The target is a DUF4262 domain-containing protein from Sphingomonadaceae. Its binding site combines a stretch of β-strand with neighboring loops and helices, and presents aromatic, polar and charged side chains.

Target sequence: MSDRPLNDYETRILANVRDHGCHVVSVFDSEDDAKSFVYSVGFWESVGQPEVIILGLPAQMGAFAVNETYRQCKAGLQLADGQLIEGLLDGYDVTCMARAVDRQHLIPDYLNSALWYHNFRTGQPLDAVYQLVWTYEGRWPWDEAAPVELLEDQPLLYSGKFH

The starting design is a 74-residue minibinder: SQRERAIAILERVAETSENEDLRRAARRVLAALEEGDWSGLSGELQRDFPLPDSDESVVIEISDNRLRFILLEN

Structure prediction before any mutation:
């Protein structure tokens, strides 16, 4: 555990987890708005579940999905690889699936604040994160007939098909 | 776009924040965006740039040599 003073953002993260149960991070590049994603911080502490990340959607939709996942976990949802989750994309009849993020992708490029927070609070590296995978036109990214656009819009941080 | 919103927040902070240090920091970020060069921004990373009288703010990070925005609401 670090003894240095927290910076402004770290202080805000702690306040959000304390006050709301989690902190929701919407990330986008200054040069490429289309490469945005949203992830959680504090799920482990507040609801005993891994953090979640959702990629390739408008930030408002992604933030809703993360917050709704928090609410469902608070109500008893247990995240596991292959878990189907309903209701994450408000106004759309779309099922999501939780997929375990490979260790090689548990890196600051995707999860900077969650990596920091988990280590800060527990003294241990963050080792469990789930990607919330969404369908497009009824197809999963691993479907052989999946449109090329689905694969380009939703980077896959997990490996293998799910059967 | 959310990029445009983040830049608008930085512009408002640079112009209207009562905190002179924060105004200067926001101007440095905006200048870096215009020049495409983030090498001078170490002091501005993970600094909160709150829009005055609002629940909105922006934080910046650099990852993989790219500047990234985090938009926040209270």
């Amino acid at each position: 555990m670090s003894d240095r003073p927290l910076n402004d953002y770290e202080t805000r993260i702690l306040a959000n987890v304390r006050d709301h149960g989690c902190h929701v991070v919407s990330v986008f590049d200054s040069e490429d708005d289309a490469k945005s994603f949203v992830y959680s911080v504090g799920f482990w502490e507040s609801v005993g579940q891994p953090e979640v990340i959702i990629l390739g959607l408008p930030a408002q939709m992604g933030a809703f999905a993360v917050n709704e996942t928090y609410r469902q976990c608070k109500a008893g949802l247990q995240l596991a690889d292959g878990q189907l989750i309903e209701g994450l994309l408000d106004g759309y009849d779309v099922t999501c699936m939780a997929r375990a993020v490979d260790r090689q992708h548990l890196i600051p490029d995707y999860l900077n604040s969650a990596l920091w927070y988990h280590n800060f609070r527990t003294g241990q590296p963050l080792d469990a994160v789930y990607q919330l995978v969404w369908t497009y036109e009824g197809r999963w990214p691993w479907d052989e007939a999946a449109p090329v656009e689905l694969l380009e819009d939703q980077p896959l941080l997990y490996s293998g098909k799910f059967h | 776009s959310q990029r445009e919103r983040a830049i608008a927040i930085l512009e408002r902070v640079a112009e209207t924040s009562e905190n002179e240090d924060l105004r200067r920091a926001a101007r440095r970020v905006l200048a870096a965006l215009e020049e495409g060069d983030w090498s001078g921004l170490s002091g501005e990373l993970q600094r909160d740039f709150p829009l005055p009288d609002s629940d909105e703010s922006v934080v910046i990070e650099i990852s993989d040599n790219r500047l990234r925005f985090i938009l926040l609401e209270n």

All structures and binding effects described here, however plausible, are computed and not measured.

In the starting model, the binder's second strand runs along the target, with binder L67 and F69 forming backbone hydrogen bonds to target S30 and F28. The binder's first helix also covers target F28, while the loop carrying binder Q46 and D48 meets target N7, D8, Y9 and R12. Each design is compared with the reference, the best design up to that point, and every change refers to a binder residue.

Relative to the starting design, W38K is predicted to disfavor complex formation. Binder W38 lies in a loop and only grazes target S30 and E31. The lysine variant cannot be placed reliably on the target, and such light original contacts do not explain the loss.

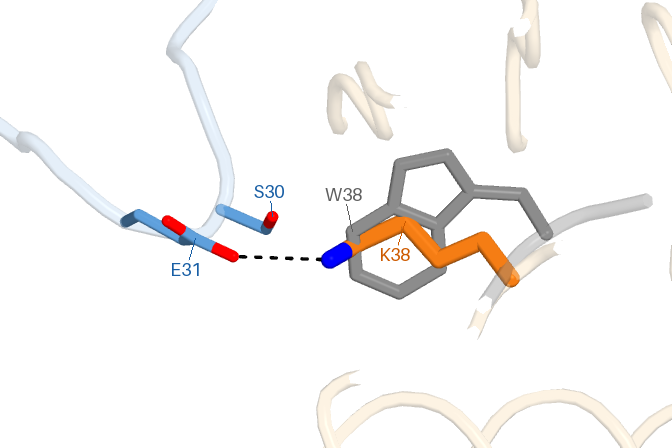
W38K near target S30 and E31, with the old side chain in gray, the new one in orange and target residues in blue. Throughout, dashed lines are the polar contacts of just the one model drawn; the discussion ignores those that don't recur across predictions.

Introduced into the binder, Q46R lowers the predicted affinity. The loop glutamine hydrogen-bonds to target N7, rests against target Y9 and pairs with the Y9 backbone. No dependable complex emerges with arginine, whose longer, charged side chain may be hard to accommodate where the backbones come so close.

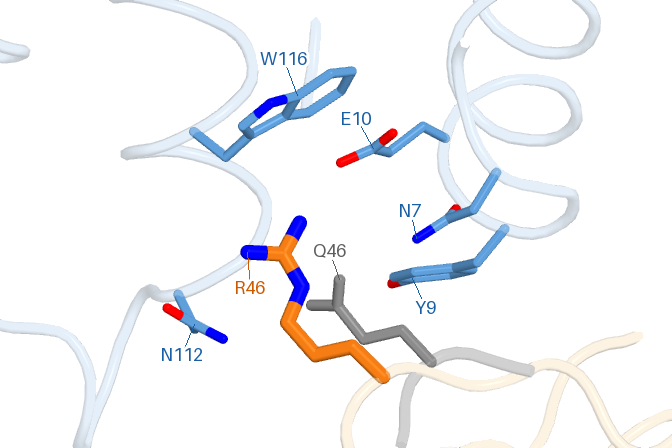
Q46R with target N7, Y9, E10, N112 and W116.

When I70V/N74W is made, predicted binding goes down. Binder I70, in the second strand, sits against target Y9 and V25, while the terminal N74 just reaches target R12. Valine offers less nonpolar surface and tryptophan adds bulk, but the variant's position is uncertain and either change could be responsible.

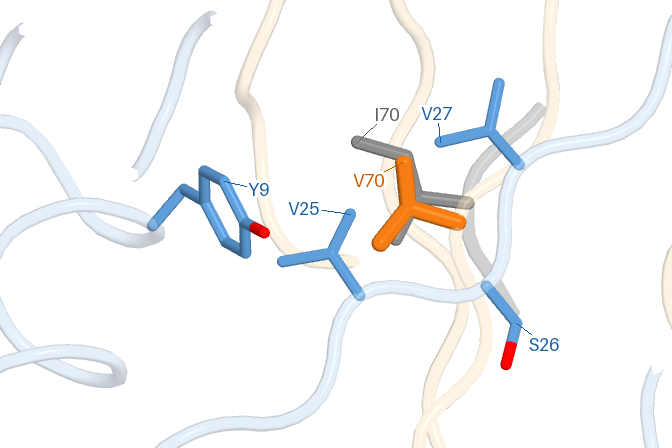
I70V with target Y9, V25, S26 and V27.

Bearing W38T, the binder is predicted to bind much less strongly, and it finds no reliable orientation. Like lysine, threonine removes the aromatic ring beside target S30 and E31. Since that ring hardly engages the target, it may instead support the binder's own local structure.

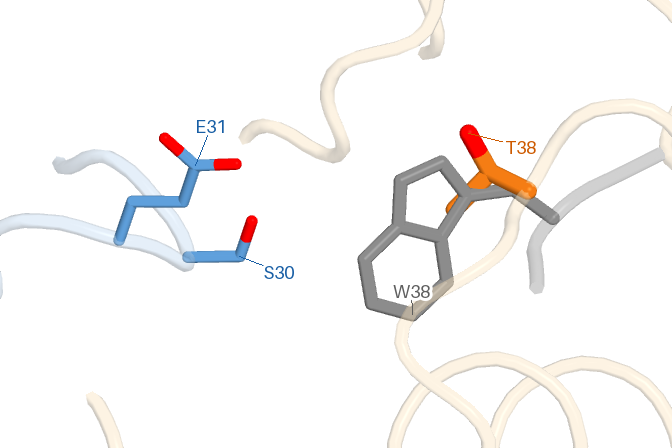
W38T near target S30 and E31.

Relative to the reference, Q2E/Q46G is predicted to favor complex formation, and both changes are carried forward. In the first helix, binder E2 stays against target F28 but leaves A59. Binder G46 keeps the backbone bond to target Y9 while giving up the glutamine's other contacts with N7 and Y9. Nearby, binder D48 gains a backbone hydrogen bond to target D8, although binder A6 and F69 no longer lean on target F28. A flexible glycine may let the loop settle more closely, but the two changes are not tested separately.

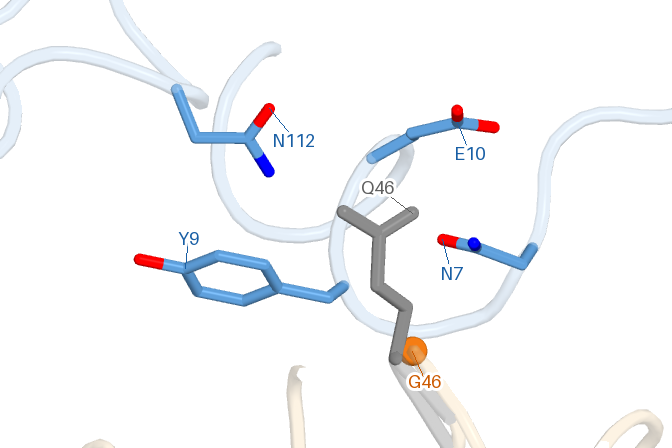
Q46G with target N7, Y9, E10 and N112.

Introduced into this new reference, F69Y/N74K severely compromises the predicted affinity. Binder F69 pairs with the backbone of target F28 and lies against S30, whereas binder N74 is at the fringe near target R12. The added hydroxyl may be poorly tolerated, or the lysine may repel R12. The modelled complex is too uncertain to distinguish these possibilities.

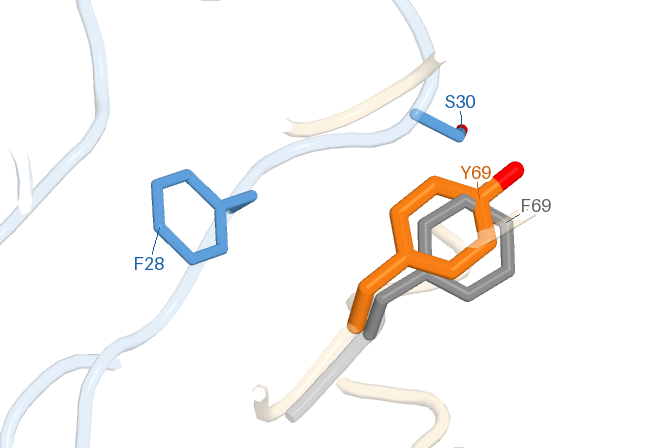
F69Y with target F28 and S30.

When F69Q is made alone, predicted binding falls sharply and no trustworthy complex is obtained. Glutamine could in principle make the same backbone bond to target F28, so the loss points to the side chain. The phenyl ring next to target S30 probably supplies a nonpolar shape that a flexible amide cannot replace.

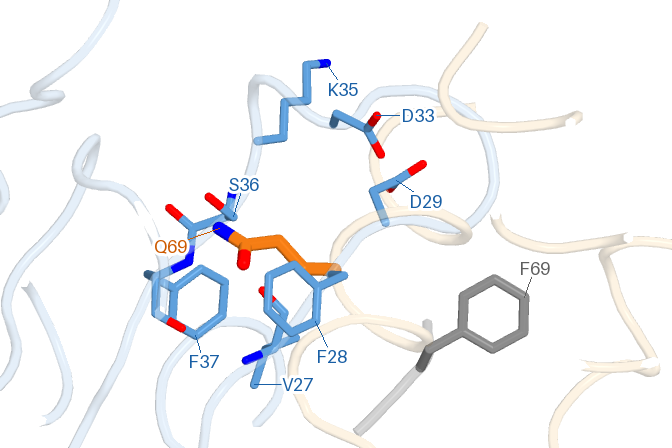
F69Q, laid onto the earlier design's pose, with target V27, F28, D29, D33, K35, S36 and F37.

Bearing R3Y/R66Y/F69M, the binder is expected to bind far less strongly. In the reference, R3 of the binder's first helix touches target S30 and hydrogen-bonds to its backbone, and R66 of the second strand forms a salt bridge with target D29. The design removes both positive charges beside an acidic target loop, along with the ring of binder F69. Its placement is unresolved, and the loss cannot be assigned to one change.

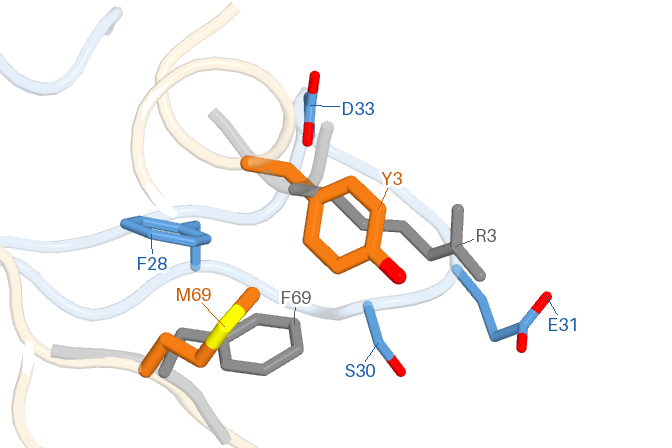
R3Y and F69M with target F28, S30, E31 and D33.

Relative to the reference, W38Y/L45E favors complex formation in the prediction, and both changes are kept. Binder Y38 hydrogen-bonds to target E31, which tryptophan only brushes. Binder E45, like the leucine it replaces in the loop, has marginal contact with target N7, and binder E61 gains close contact with target N112. Unlike lysine and threonine, tyrosine retains an aromatic ring while offering a hydroxyl to the carboxylate. This is a plausible source of the gain, though L45E may contribute.

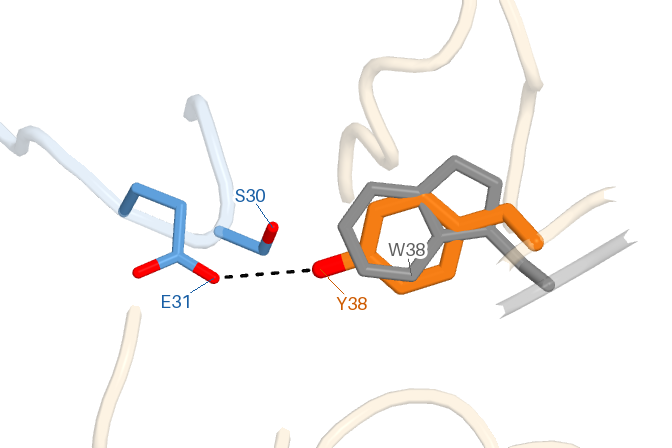
W38Y near target S30 and E31.

Introduced into the binder, D48I improves the predicted affinity and enters the reference. The loop aspartate touches target D8, makes a backbone hydrogen bond to it and forms a salt bridge with target R12. Isoleucine gives up those polar bonds and lies across target D8, Y9 and R12. Elsewhere, binder E2 and L71 gain hydrogen bonds to the backbones of target A59 and S26, while binder L72 leaves target R12. Despite its charges, this patch appears to suit a nonpolar group that can cover the tyrosine ring and the aliphatic parts of its neighbors.

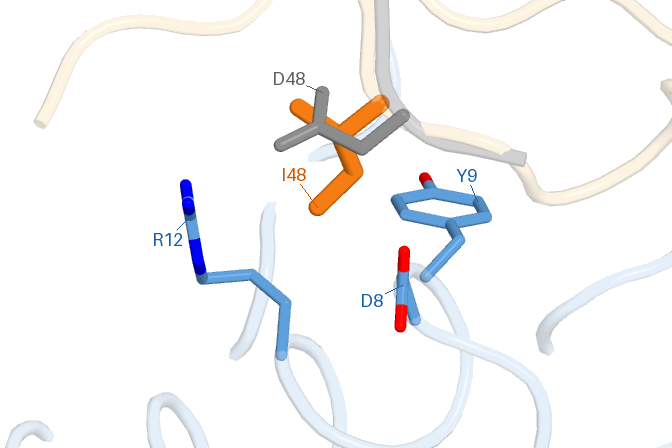
D48I with target D8, Y9 and R12.

When Y38S/L67S is made, predicted binding drops steeply. Binder S38 has no lasting contact with the target, so the hydrogen bond to target E31 disappears. In the second strand, binder S67 retains the backbone bonds to target S30 but loses the leucine's packing. Binder R68 also shifts, leaving target F37 and bonding to the P108 backbone. Both serines remove bulk around the same target loop, suggesting that backbone pairing alone is insufficient there.

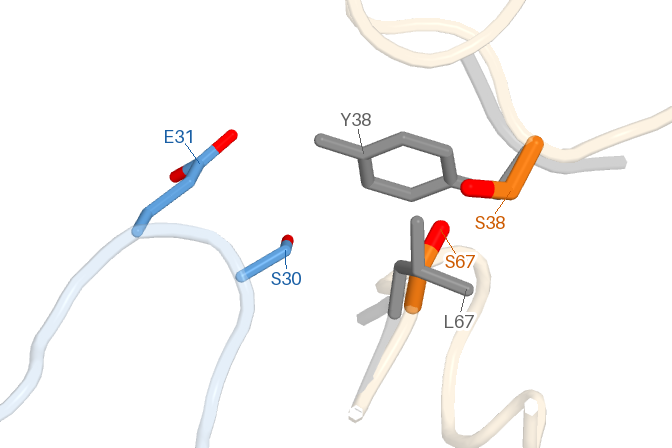
L67S and Y38S with target S30 and E31.

Bearing E35S/G43D, the binder has about the same predicted binding strength, and the reference is retained. Neither position 35 in its second helix nor position 43 in a loop holds a steady contact with the target, before or after. Binder E2 loses its bond to the backbone of target A59 at no evident cost.

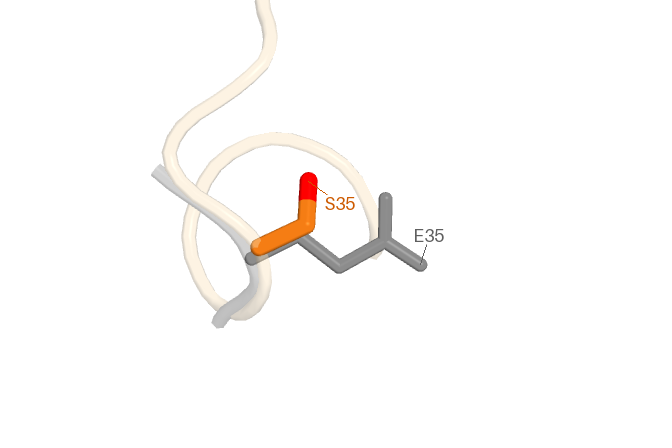
E35S, with no target residue close enough to be drawn.

Relative to the reference, E2Q/N19D is predicted to leave complex formation essentially unaffected, and it is not adopted. Binder Q2 remains on target F28, trading contacts with target A59 for a backbone hydrogen bond to D33. Binder R3 also bonds to target D33, and binder R68 settles against target D29, while loop position 19 stays out of the interface. Restoring glutamine at little apparent cost hints that Q46G matters more in the earlier Q2E/Q46G pair, without proving it.

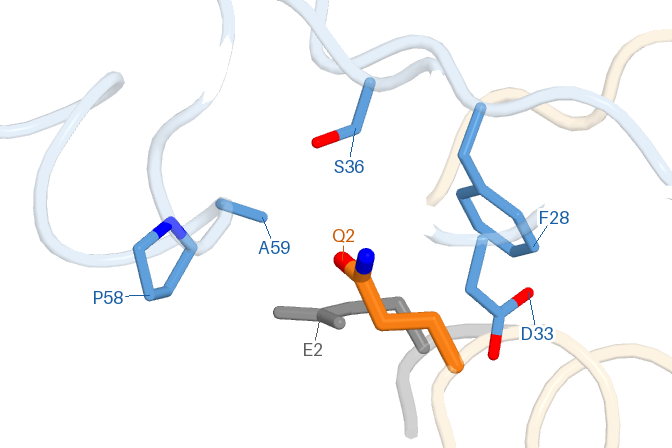
E2Q with target F28, D33, S36, P58 and A59.

Introduced together, I48M/L67V reduces the computed affinity. Binder V67 preserves the leucine's contacts with target S30, but binder M48 touches only target D8, losing Y9 and R12. The backbone bond from binder G46 to target Y9 also goes, as do the contacts of binder E2 with target A59. This pattern suggests that position 48 needs the branched shape of isoleucine as well as its hydrophobicity, although a cost from valine is not excluded.

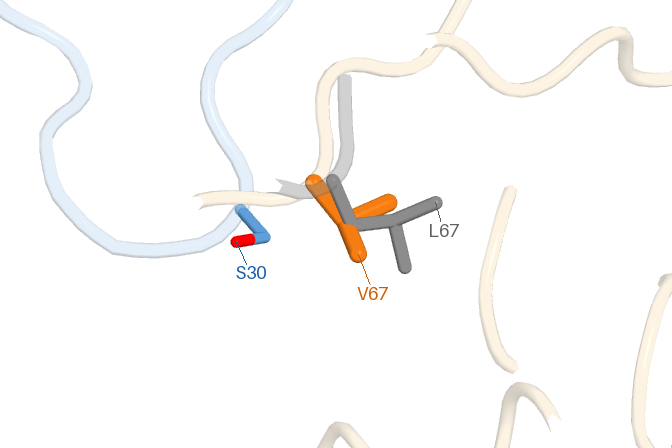
L67V with target S30.

When F69A/L71M is made in the second strand, modelled binding goes down greatly. Binder A69 keeps its backbone bond to target F28 but is too small to reproduce the ring's contacts with F28 and S30 in the current reference. Binder M71 still touches target F28 yet loses the backbone pairing with S26, and binder E2 loses its bond to target A59. A salt bridge gained between binder R68 and target D29 does not make up for what appears to be a looser strand.

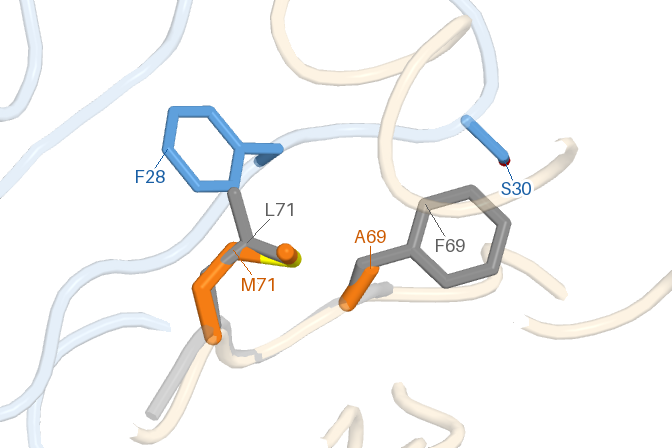
F69A and L71M with target F28 and S30.

Bearing R3W/E44V/S63V, the binder is predicted to bind more strongly and becomes the reference. Where binder R3 engages only target S30, W3 spreads over target F28, D29, S30 and E31. In the first strand, binder V63 replaces a hydrogen bond to target D109 with packing against P108 and D109. Loop position 44 remains without stable target contact. Binder Y38 loses its bond to target E31, and binder E2 moves from target A59 to a backbone bond with D33. Broader surface contact may outweigh the like charges now adjacent, binder E2 by target D33 and binder E4 by target E31, but no change is isolated.

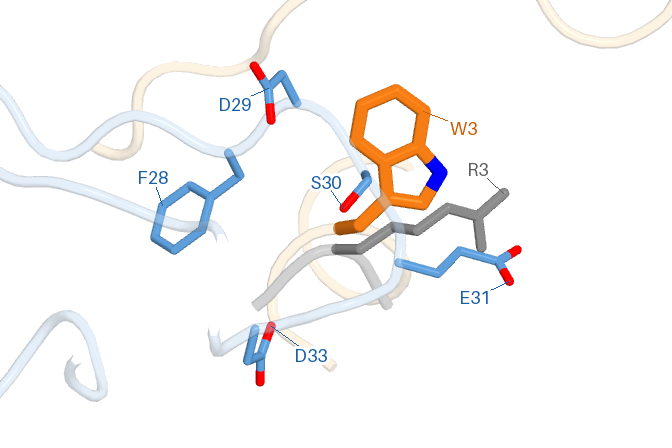
R3W with target F28, D29, S30, E31 and D33.

Relative to this reference, W3R/F69L is predicted to disfavor complex formation. Arginine recovers its bond to the backbone of target S30 and touches S30 and D33, but it leaves target F28, D29 and E31. Binder E2 returns to target A59, the like-charge pairs at binder E2 and E4 separate, and binder Y38 bonds to target S30. Binder L69 keeps the backbone bond to target F28. The loss of either aromatic ring could account for the decline.

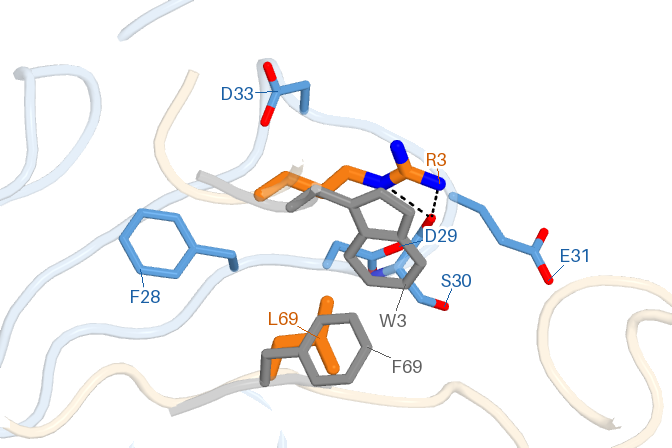
W3R and F69L with target F28, D29, S30, E31 and D33.

Introduced into the binder, I48T/F69Y gives a much lower predicted affinity. The smaller, more polar T48 only skims target D8, Y9 and R12. Binder Y69 keeps the backbone bond and adds contact with target F28 and S30, and binder L67 and R68 also gain contacts, but binder W3 withdraws from target F28 and E31. Weaker packing at position 48 and displacement of W3 are both plausible causes. Both designs containing F69Y fare badly, though neither tests it alone.

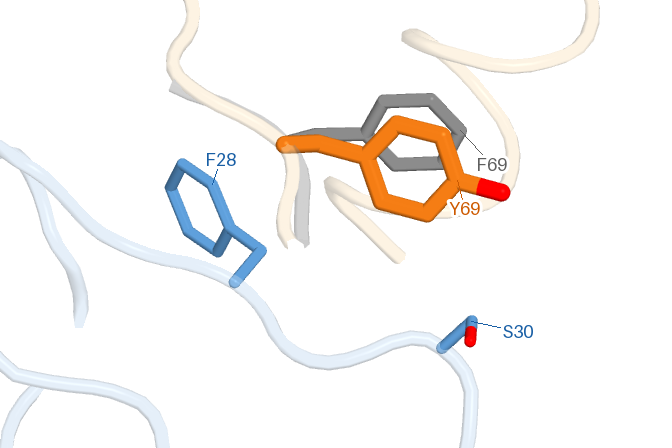
F69Y with target F28 and S30.

The best design overall carries Q2E/R3W/W38Y/E44V/L45E/Q46G/D48I/S63V. It is predicted to bind far better than the starting design, and its interface is modelled with confidence.

Final sequence: SEWERAIAILERVAETSENEDLRRAARRVLAALEEGDYSGLSGVEGRIFPLPDSDESVVIEIVDNRLRFILLEN

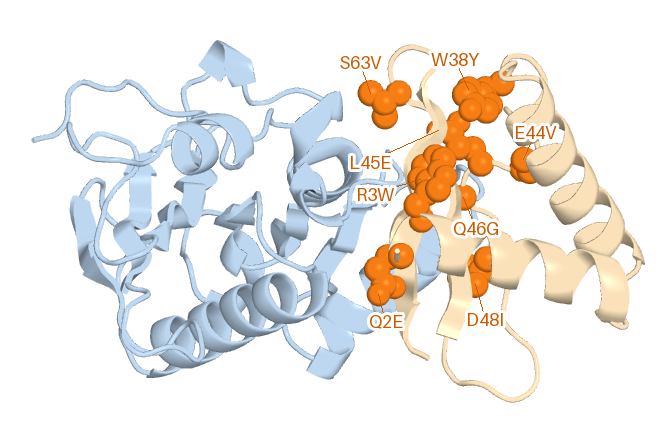
The final complex, with the target in pale blue, the binder in pale orange and side chains that differ from the start as orange spheres.

The predictions favor a binder whose second strand pairs through F69 and L71 with the backbone of target F28 and S26, while binder I70 covers target Y9 and V25 and binder R68 forms a salt bridge with target D29. Phenylalanine is preferred at binder position 69: every design replacing it fares worse, even when the backbone bond survives, although only glutamine is tested alone. Against target D8, Y9 and R12, isoleucine at binder position 48 is the best-supported gain, outperforming a salt-bridging aspartate. With less certainty, because they arrive alongside other changes, the predictions favor glycine at binder position 46, tryptophan at 3 across target F28 to E31, tyrosine at 38 and valine at 63 beside target P108.

The predictions argue against nonaromatic residues at binder position 38 and arginine at 46 and, from combined changes, against methionine or threonine at 48 and serine at 67. Changes confined to positions without target contact make little difference. Overall, this charged site appears to reward backbone pairing supported by well-fitted aromatic and branched nonpolar side chains.